Mutating a nanobody against a bacterial cysteine-rich CPCC domain-containing protein

The target was a bacterial cysteine-rich CPCC domain-containing protein.

Target sequence: MSASSPYPCPCCGHQVLEAMPGSYEICPVCFWEDDGVQFRWPTMAGGANNVSLVDAQRNYRAFGACEQRSRPHVRPPAEDEPLDPAWRPIDLTRDSFEDWDDPDRPPWPDDRSVLCWWLPTFWRRDRP

Starting nanobody, numbered sequentially along the chain: QVQLVESGGGLVQPGGSLRLSCAASGRTFSSGYIFLMAWFRQAPGQGLEAVATISYGGTYIYYADSVKGRFTISRDNSKNTLYLQMNSLRAEDTAVYYCAAMSAFSDDYDYWGQGTLVTVSS

Here is the predicted structure of the unmutated complex.
Amino acid sequence: MSASSPYPCPCCGHQVLEAMPGSYEICPVCFWEDDGVQFRWPTMAGGANNVSLVDAQRNYRAFGACEQRSRPHVRPPAEDEPLDPAWRPIDLTRDSFEDWDDPDRPPWPDDRSVLCWWLPTFWRRDRP
Amino acid sequence: QVQLVESGGGLVQPGGSLRLSCAASGRTFSSGYIFLMAWFRQAPGQGLEAVATISYGGTYIYYADSVKGRFTISRDNSKNTLYLQMNSLRAEDTAVYYCAAMSAFSDDYDYWGQGTLVTVSS
């Protein structure tokens, strides 16, 4: 069957997820749970993960886990779990995200790739 | 899953006041996943009417014109509770009042309480 996981973890970027963001899978590398709400609103803390996605990405770079309490559960990426070459961490100076408390928001997209900040399909991509 | 339970309904005279409460429970609710909460009502022989809506952060509040100035919606996120303070009640406010919630995952109100009856009669 398909053994590959073509989708990067939003936190660490390693190809470990079987589905587009919002799968509720837990990344085996950094222990981030793929919470679609924290993906669409990456500065929101207190979802499936205690920390926001932005903070989790910083934590992973600093100590190899999405948050301190996850450190006993993480492991290095496996040989078949490479860093996705297209993925990058969020850069809030370049990447625009919605205000989660604003009711004037578009419906959830059918194509979840528009929520991926690292893809050219990102729906809030700023113009230079 | 989220469960919503209303309370505070009853019989009241015109001009009176009632305070409805909606207790919410479930993993999703306590983590801020609930984007909007609202009170709806259904009077006998009529359709469902949105009465008041409040966002999680409280920065957005809506009232139906028929209740504006008389009803106040509020929410206490630390207690996972939604309130509706109903003042200057009128006979046309008689209805079953429902608490509803829209999760951040959805574009619709997916969670509904069973309703609480408010009767305004002399």

The structures were predicted and the changes in binding were estimated from them by a computational model; neither was measured.

The first design, F35→V + Y56→M + Y60→V, was predicted to bind more weakly than the starting nanobody, which served as the template. The three original rings, from CDR1 and CDR2, had rested against W100, D102, P103 and R105 in a target loop. Their replacements probably covered that loop less well, although the model could not place the mutant reliably.

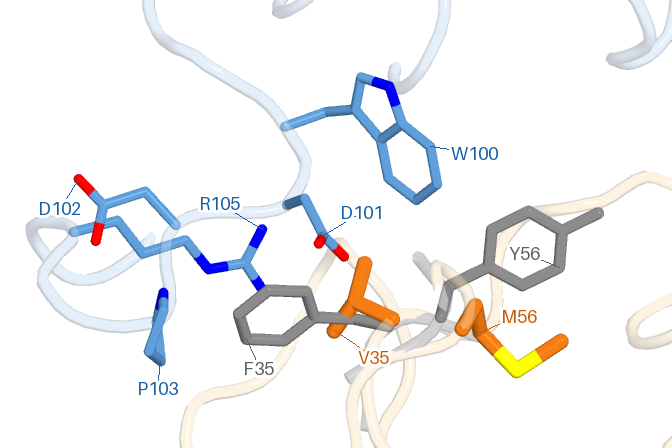
F35→V + Y56→M overlaid on the template's pose, with old side chains in gray, new ones in orange and target W100, D101, D102, P103 and R105 in blue. The close-ups each come from a single predicted structure, whose polar contacts are dashed; the text follows the consensus of the predictions, so the two can differ.

Predicted affinity also decreased with F35→E + F105→H. F105, in CDR3, had lain against target Y24, G36 and V37, so two separate patches each lost a hydrophobic ring. No dependable pose emerged, but glutamate seemed a poor neighbor for the target's acidic D102.

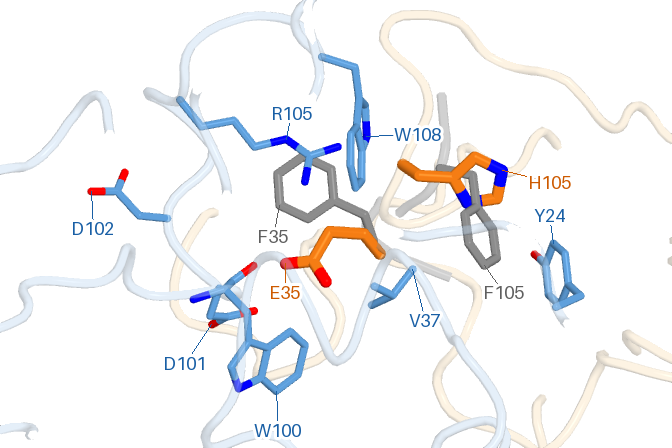
F35→E + F105→H overlaid on the template's pose, near target Y24, V37, W100 and D102.

G57→L was predicted to bind far more tightly. Glycine had offered only a backbone hydrogen bond to target D101. Leucine kept that bond and added a side chain that lay against target W100 and D101, probably burying surface that glycine had left uncovered. This design became the template.

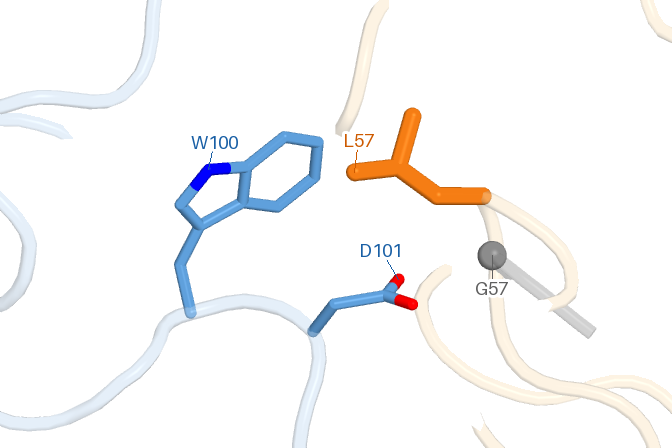
G57→L beside target W100 and D101.

By the model, Y33→H + A104→K was much less likely to bind. In the template, Y33 hydrogen-bonded to target Y24, D35 and the backbone of A48, while both Y33 and A104 touched target V37. Histidine may have been too short to reach those partners, or lysine too bulky, but the mutant's placement was too uncertain to tell.

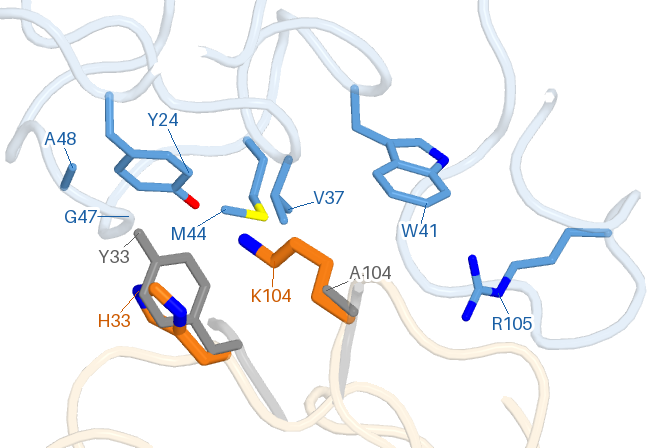
Y33→H + A104→K overlaid on the template's pose, near target Y24, V37, G47 and A48.

L57→P + A104→S brought a large decrease in predicted affinity and gave no reliable pose. Proline lacks a backbone NH and restricts loop shape, so it could have disrupted both the packing and the hydrogen bonding around target D101. This design alone could not separate its effect from that of the serine.

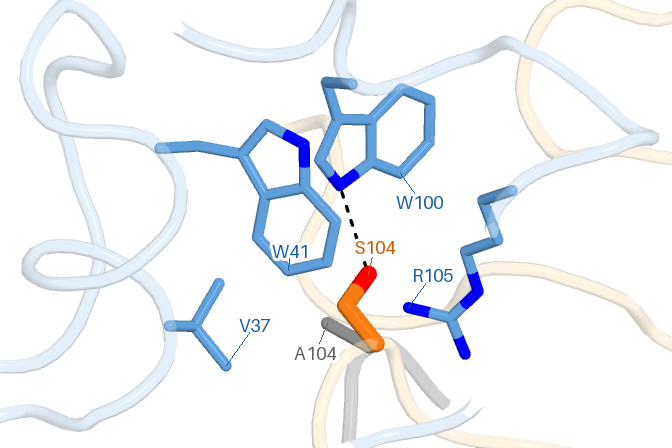
A104→S near target V37, W41, W100 and R105.

On its own, A104→S was predicted to be harmless, leaving affinity about the same. Serine preserved alanine's contact with target V37 and its backbone bond to target W108. New hydrogen bonds, from its backbone to target R105 and from nanobody Y60 to target D102, brought no clear benefit, and the template kept alanine. The result pointed to proline as the likely problem in the preceding design.

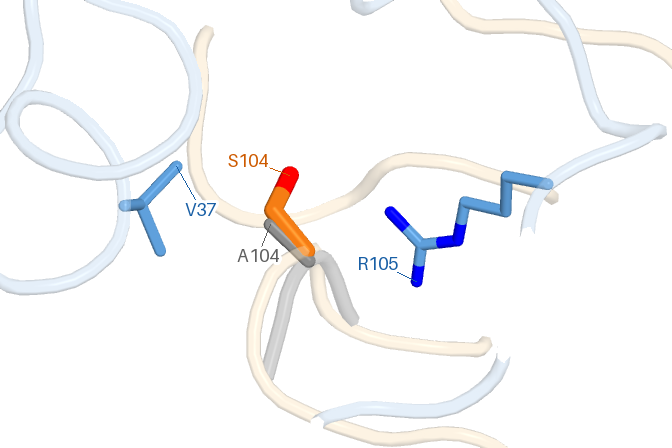
A104→S beside target V37 and R105.

The combination Y56→R + T59→N + M102→L was predicted to be harmful. Y56 had lain against target W100, and both Y56 and T59 had hydrogen-bonded to target D101. The nanobody now adopted a different pose, with R56 against target G46 and G47 and N59 bonded to the backbone of target A45. Position 102 stayed peripheral, so the lost CDR2 contacts were the likelier cause.

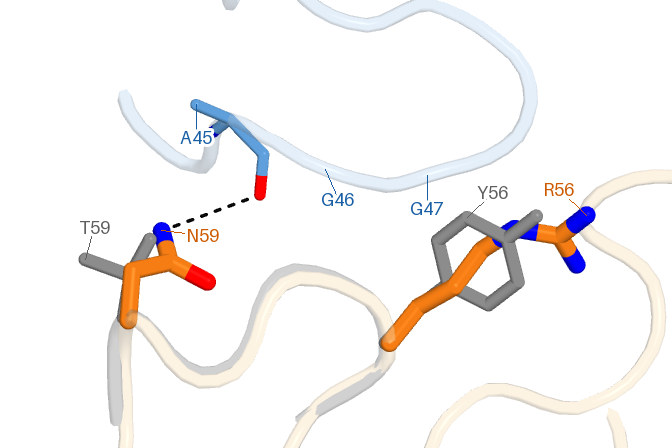
Y56→R + T59→N near target A45, G46 and G47, with the template overlaid on the new pose.

With F35→Y + L57→F + S103→N, predicted affinity fell sharply. The template's F35 touched target W41, M44, W100 and R105; tyrosine lost the first two while bonding to the backbone of target D102. F57 retained leucine's contacts and N103 remained marginal, but nanobody D107 lost its bond to the backbone of target W108. The new polar contact may have been poor compensation for hydrophobic packing.

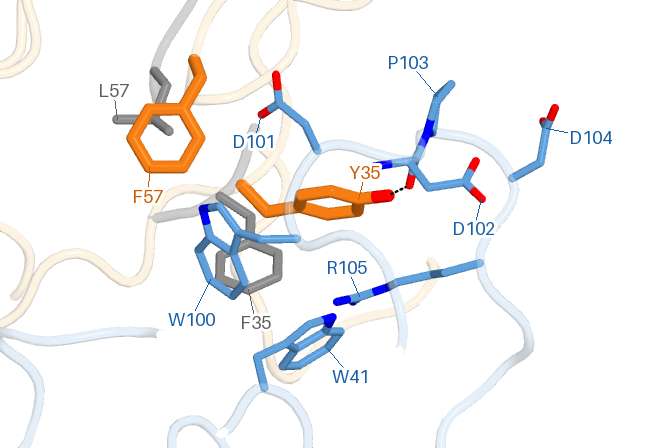
F35→Y + L57→F among target W41, W100, D101, D102 and R105.

The design F35→Y + Y60→R + F105→V was predicted to bind much more weakly. Y60 had hydrogen-bonded to target D99 and lain along target D101, D102 and P103, while F105 covered target Y24 and V37. With three aromatic contacts altered and no trustworthy pose, the loss could not be assigned to one mutation.

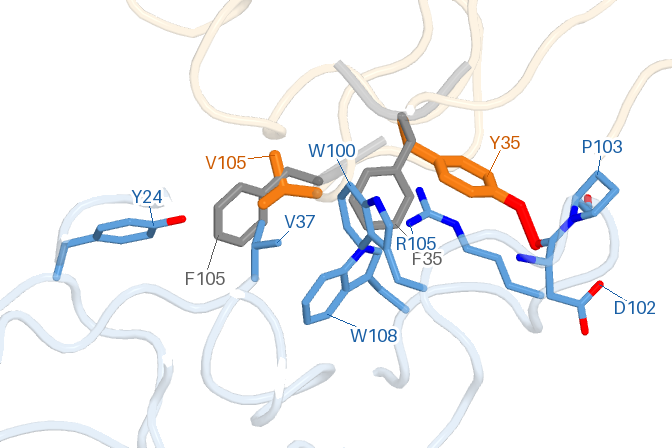
F35→Y + F105→V near target Y24, V37, W100, P103 and R105.

F35→V + S106→Q lowered predicted affinity. Glutamine preserved serine's backbone bond to target R105. Valine, however, reached only that arginine, giving up target W41, M44 and W100, which suggested that it was too small to span the site.

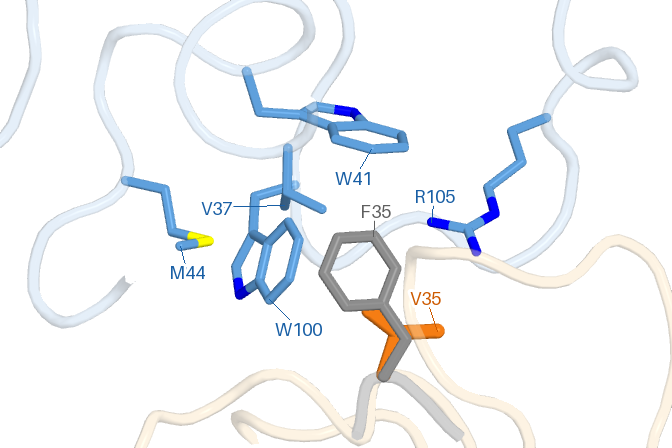
F35→V near target W41, M44, W100 and R105.

The model rated F35→Y + S103→W much less likely to bind. Tryptophan, like serine before it, only grazed target R105. Tyrosine bonded to the backbone of target D102 and P103 and left target W41, M44 and W100, while nanobody L36, S55 and Y60 also lost contacts. Its hydroxyl may again have drawn the ring away from hydrophobic partners, although F35→Y was never tested alone.

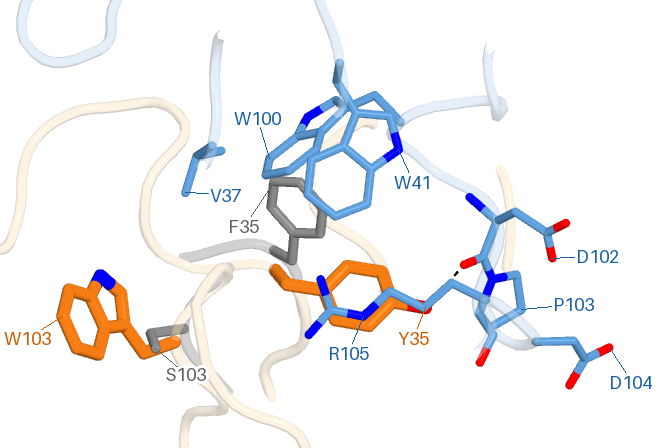
F35→Y + S103→W among target W41, W100, D102, P103 and R105.

S55→N + G58→D was predicted to be very harmful. S55 had touched and hydrogen-bonded to target D101, with G58 at the edge of the same residue. The mutant could not be placed with confidence, but crowding by asparagine and repulsion between the aspartates were both plausible.

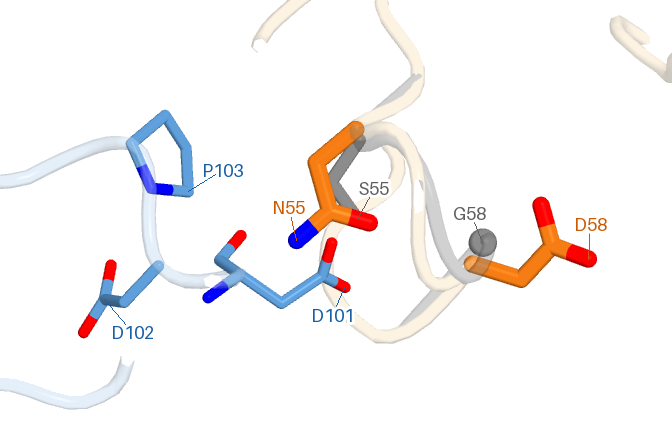
S55→N + G58→D overlaid on the template's pose, beside target D101, D102 and P103.

S55→N alone was predicted to bind more weakly than the template. Asparagine still bonded to target D101, but its neighbors suffered: L36 lost contact with target P103, L57 left target W100, and T59 lost its backbone bond to target D101. The larger side chain apparently disturbed a close fit. The milder decline also suggested that G58→D had added to the previous loss.

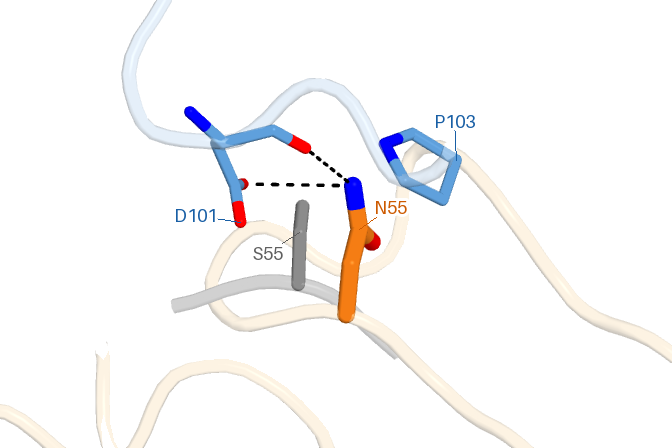
S55→N beside target D101 and P103.

Predicted affinity decreased greatly with S55→F + L57→P. No reliable pose showed why, but a bulky ring in place of serine and a proline in place of leucine could each have spoiled the fit of CDR2 around target D101.

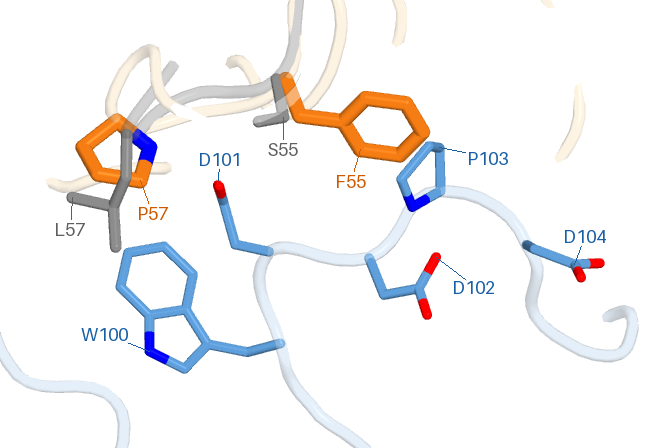
S55→F + L57→P overlaid on the template's pose, near target W100, D101, D102 and P103.

S55→H + T59→R + Y62→W was likewise much less likely to bind, by the model. S55 and T59 had both hydrogen-bonded to target D101, whereas Y62 had no consistent partner. The new pose was uncertain, though the outcome matched those of other designs that enlarged position 55.

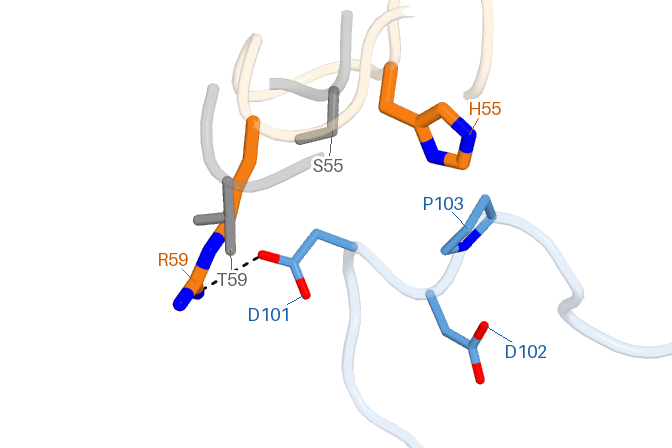
S55→H + T59→R near target D101, D102 and P103.

The pair L57→I + Y62→L was predicted to be harmful. Isoleucine maintained the contacts with target D101 but no longer reached target W100, perhaps because it branches closer to the backbone than leucine. Neither residue at position 62 steadily touched the target, although an indirect effect remained possible.

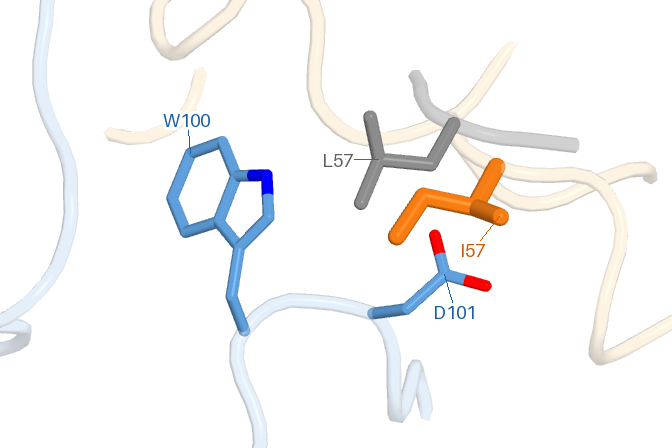
L57→I beside target W100 and D101.

With T59→R + S106→G, predicted affinity increased. Arginine exchanged threonine's hydrogen bonds to target D101 for a salt bridge with target D99, while glycine retained the backbone bond to target R105. Pairing a positive charge with this acidic loop was a plausible explanation, but neither mutation was tested alone. Both joined L57 in the template.

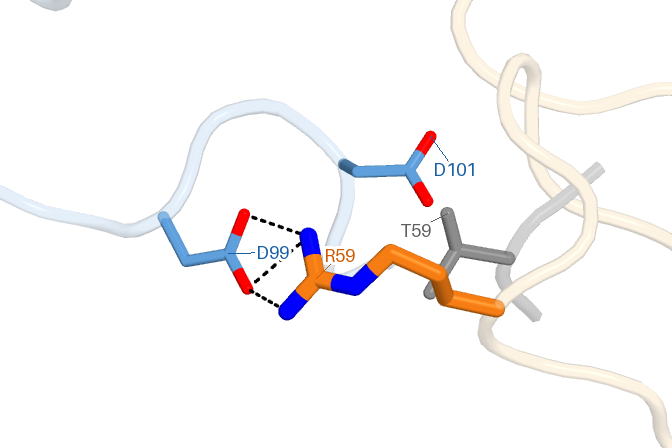
T59→R beside target D99 and D101.

F29→R + A104→G + F105→E was predicted to bind more tightly than that template. Where F29 had lacked a steady partner, arginine lay against target Y24. E105 hydrogen-bonded to the same tyrosine and still touched target V37; G104 gave up that valine but kept its backbone bond to target W108. CDR1 contacts also shifted: S30 replaced Y33 in bonding to target D35, and Y33 replaced F35 against target W100. The gain could not be credited to one mutation, and all three were kept.

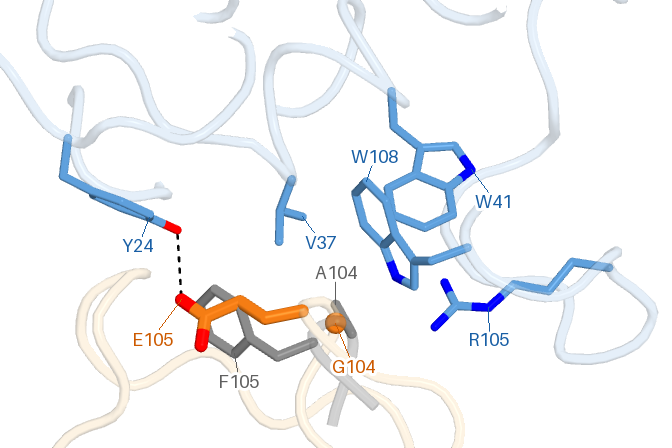
A104→G + F105→E near target Y24, V37, R105 and W108.

The best design overall therefore carried F29→R + G57→L + T59→R + A104→G + F105→E + S106→G. It was predicted to bind far more tightly than the starting nanobody, with moderate confidence in the modelled interface.

Final sequence: QVQLVESGGGLVQPGGSLRLSCAASGRTRSSGYIFLMAWFRQAPGQGLEAVATISYLGRYIYYADSVKGRFTISRDNSKNTLYLQMNSLRAEDTAVYYCAAMSGEGDDYDYWGQGTLVTVSS

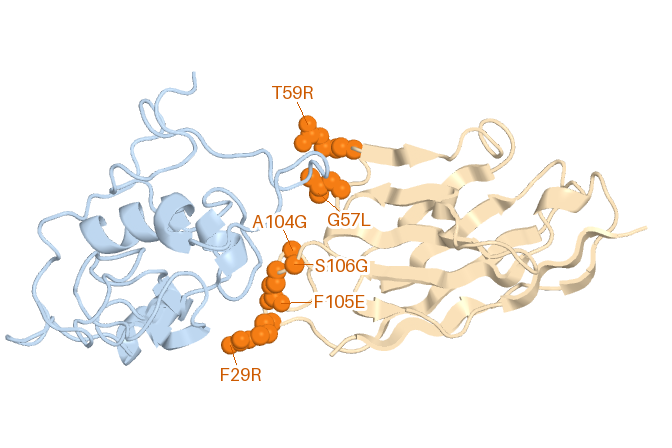
The final complex, with the target in pale blue, the nanobody in pale orange and side chains that differ from the start as orange spheres.

The predictions favored a binder whose CDR2 fitted closely around the target's acidic loop from D99 to P103. That meant a small serine at 55 bonding to target D101, leucine at 57 reaching target W100, and tyrosines at 56 and 60, with arginine at 59 apparently well suited to target D99. Leucine at 57 had the clearest support, as the only gain traced to a single mutation. In CDR1, the favored designs kept Y33 and the nonpolar ring of F35. CDR3 held target R105, P107 and W108 through D107 and the backbones of small residues at 104 and 106, while R29, S30 and E105 together gave target Y24 polar neighbors.

The predictions argued against larger residues at 55 and proline at 57 and, on the evidence of combined mutations, against aspartate at 58 or replacing F35 with valine, glutamate or tyrosine. Designs that gained a hydrogen bond while giving up the surrounding packing generally lost predicted affinity.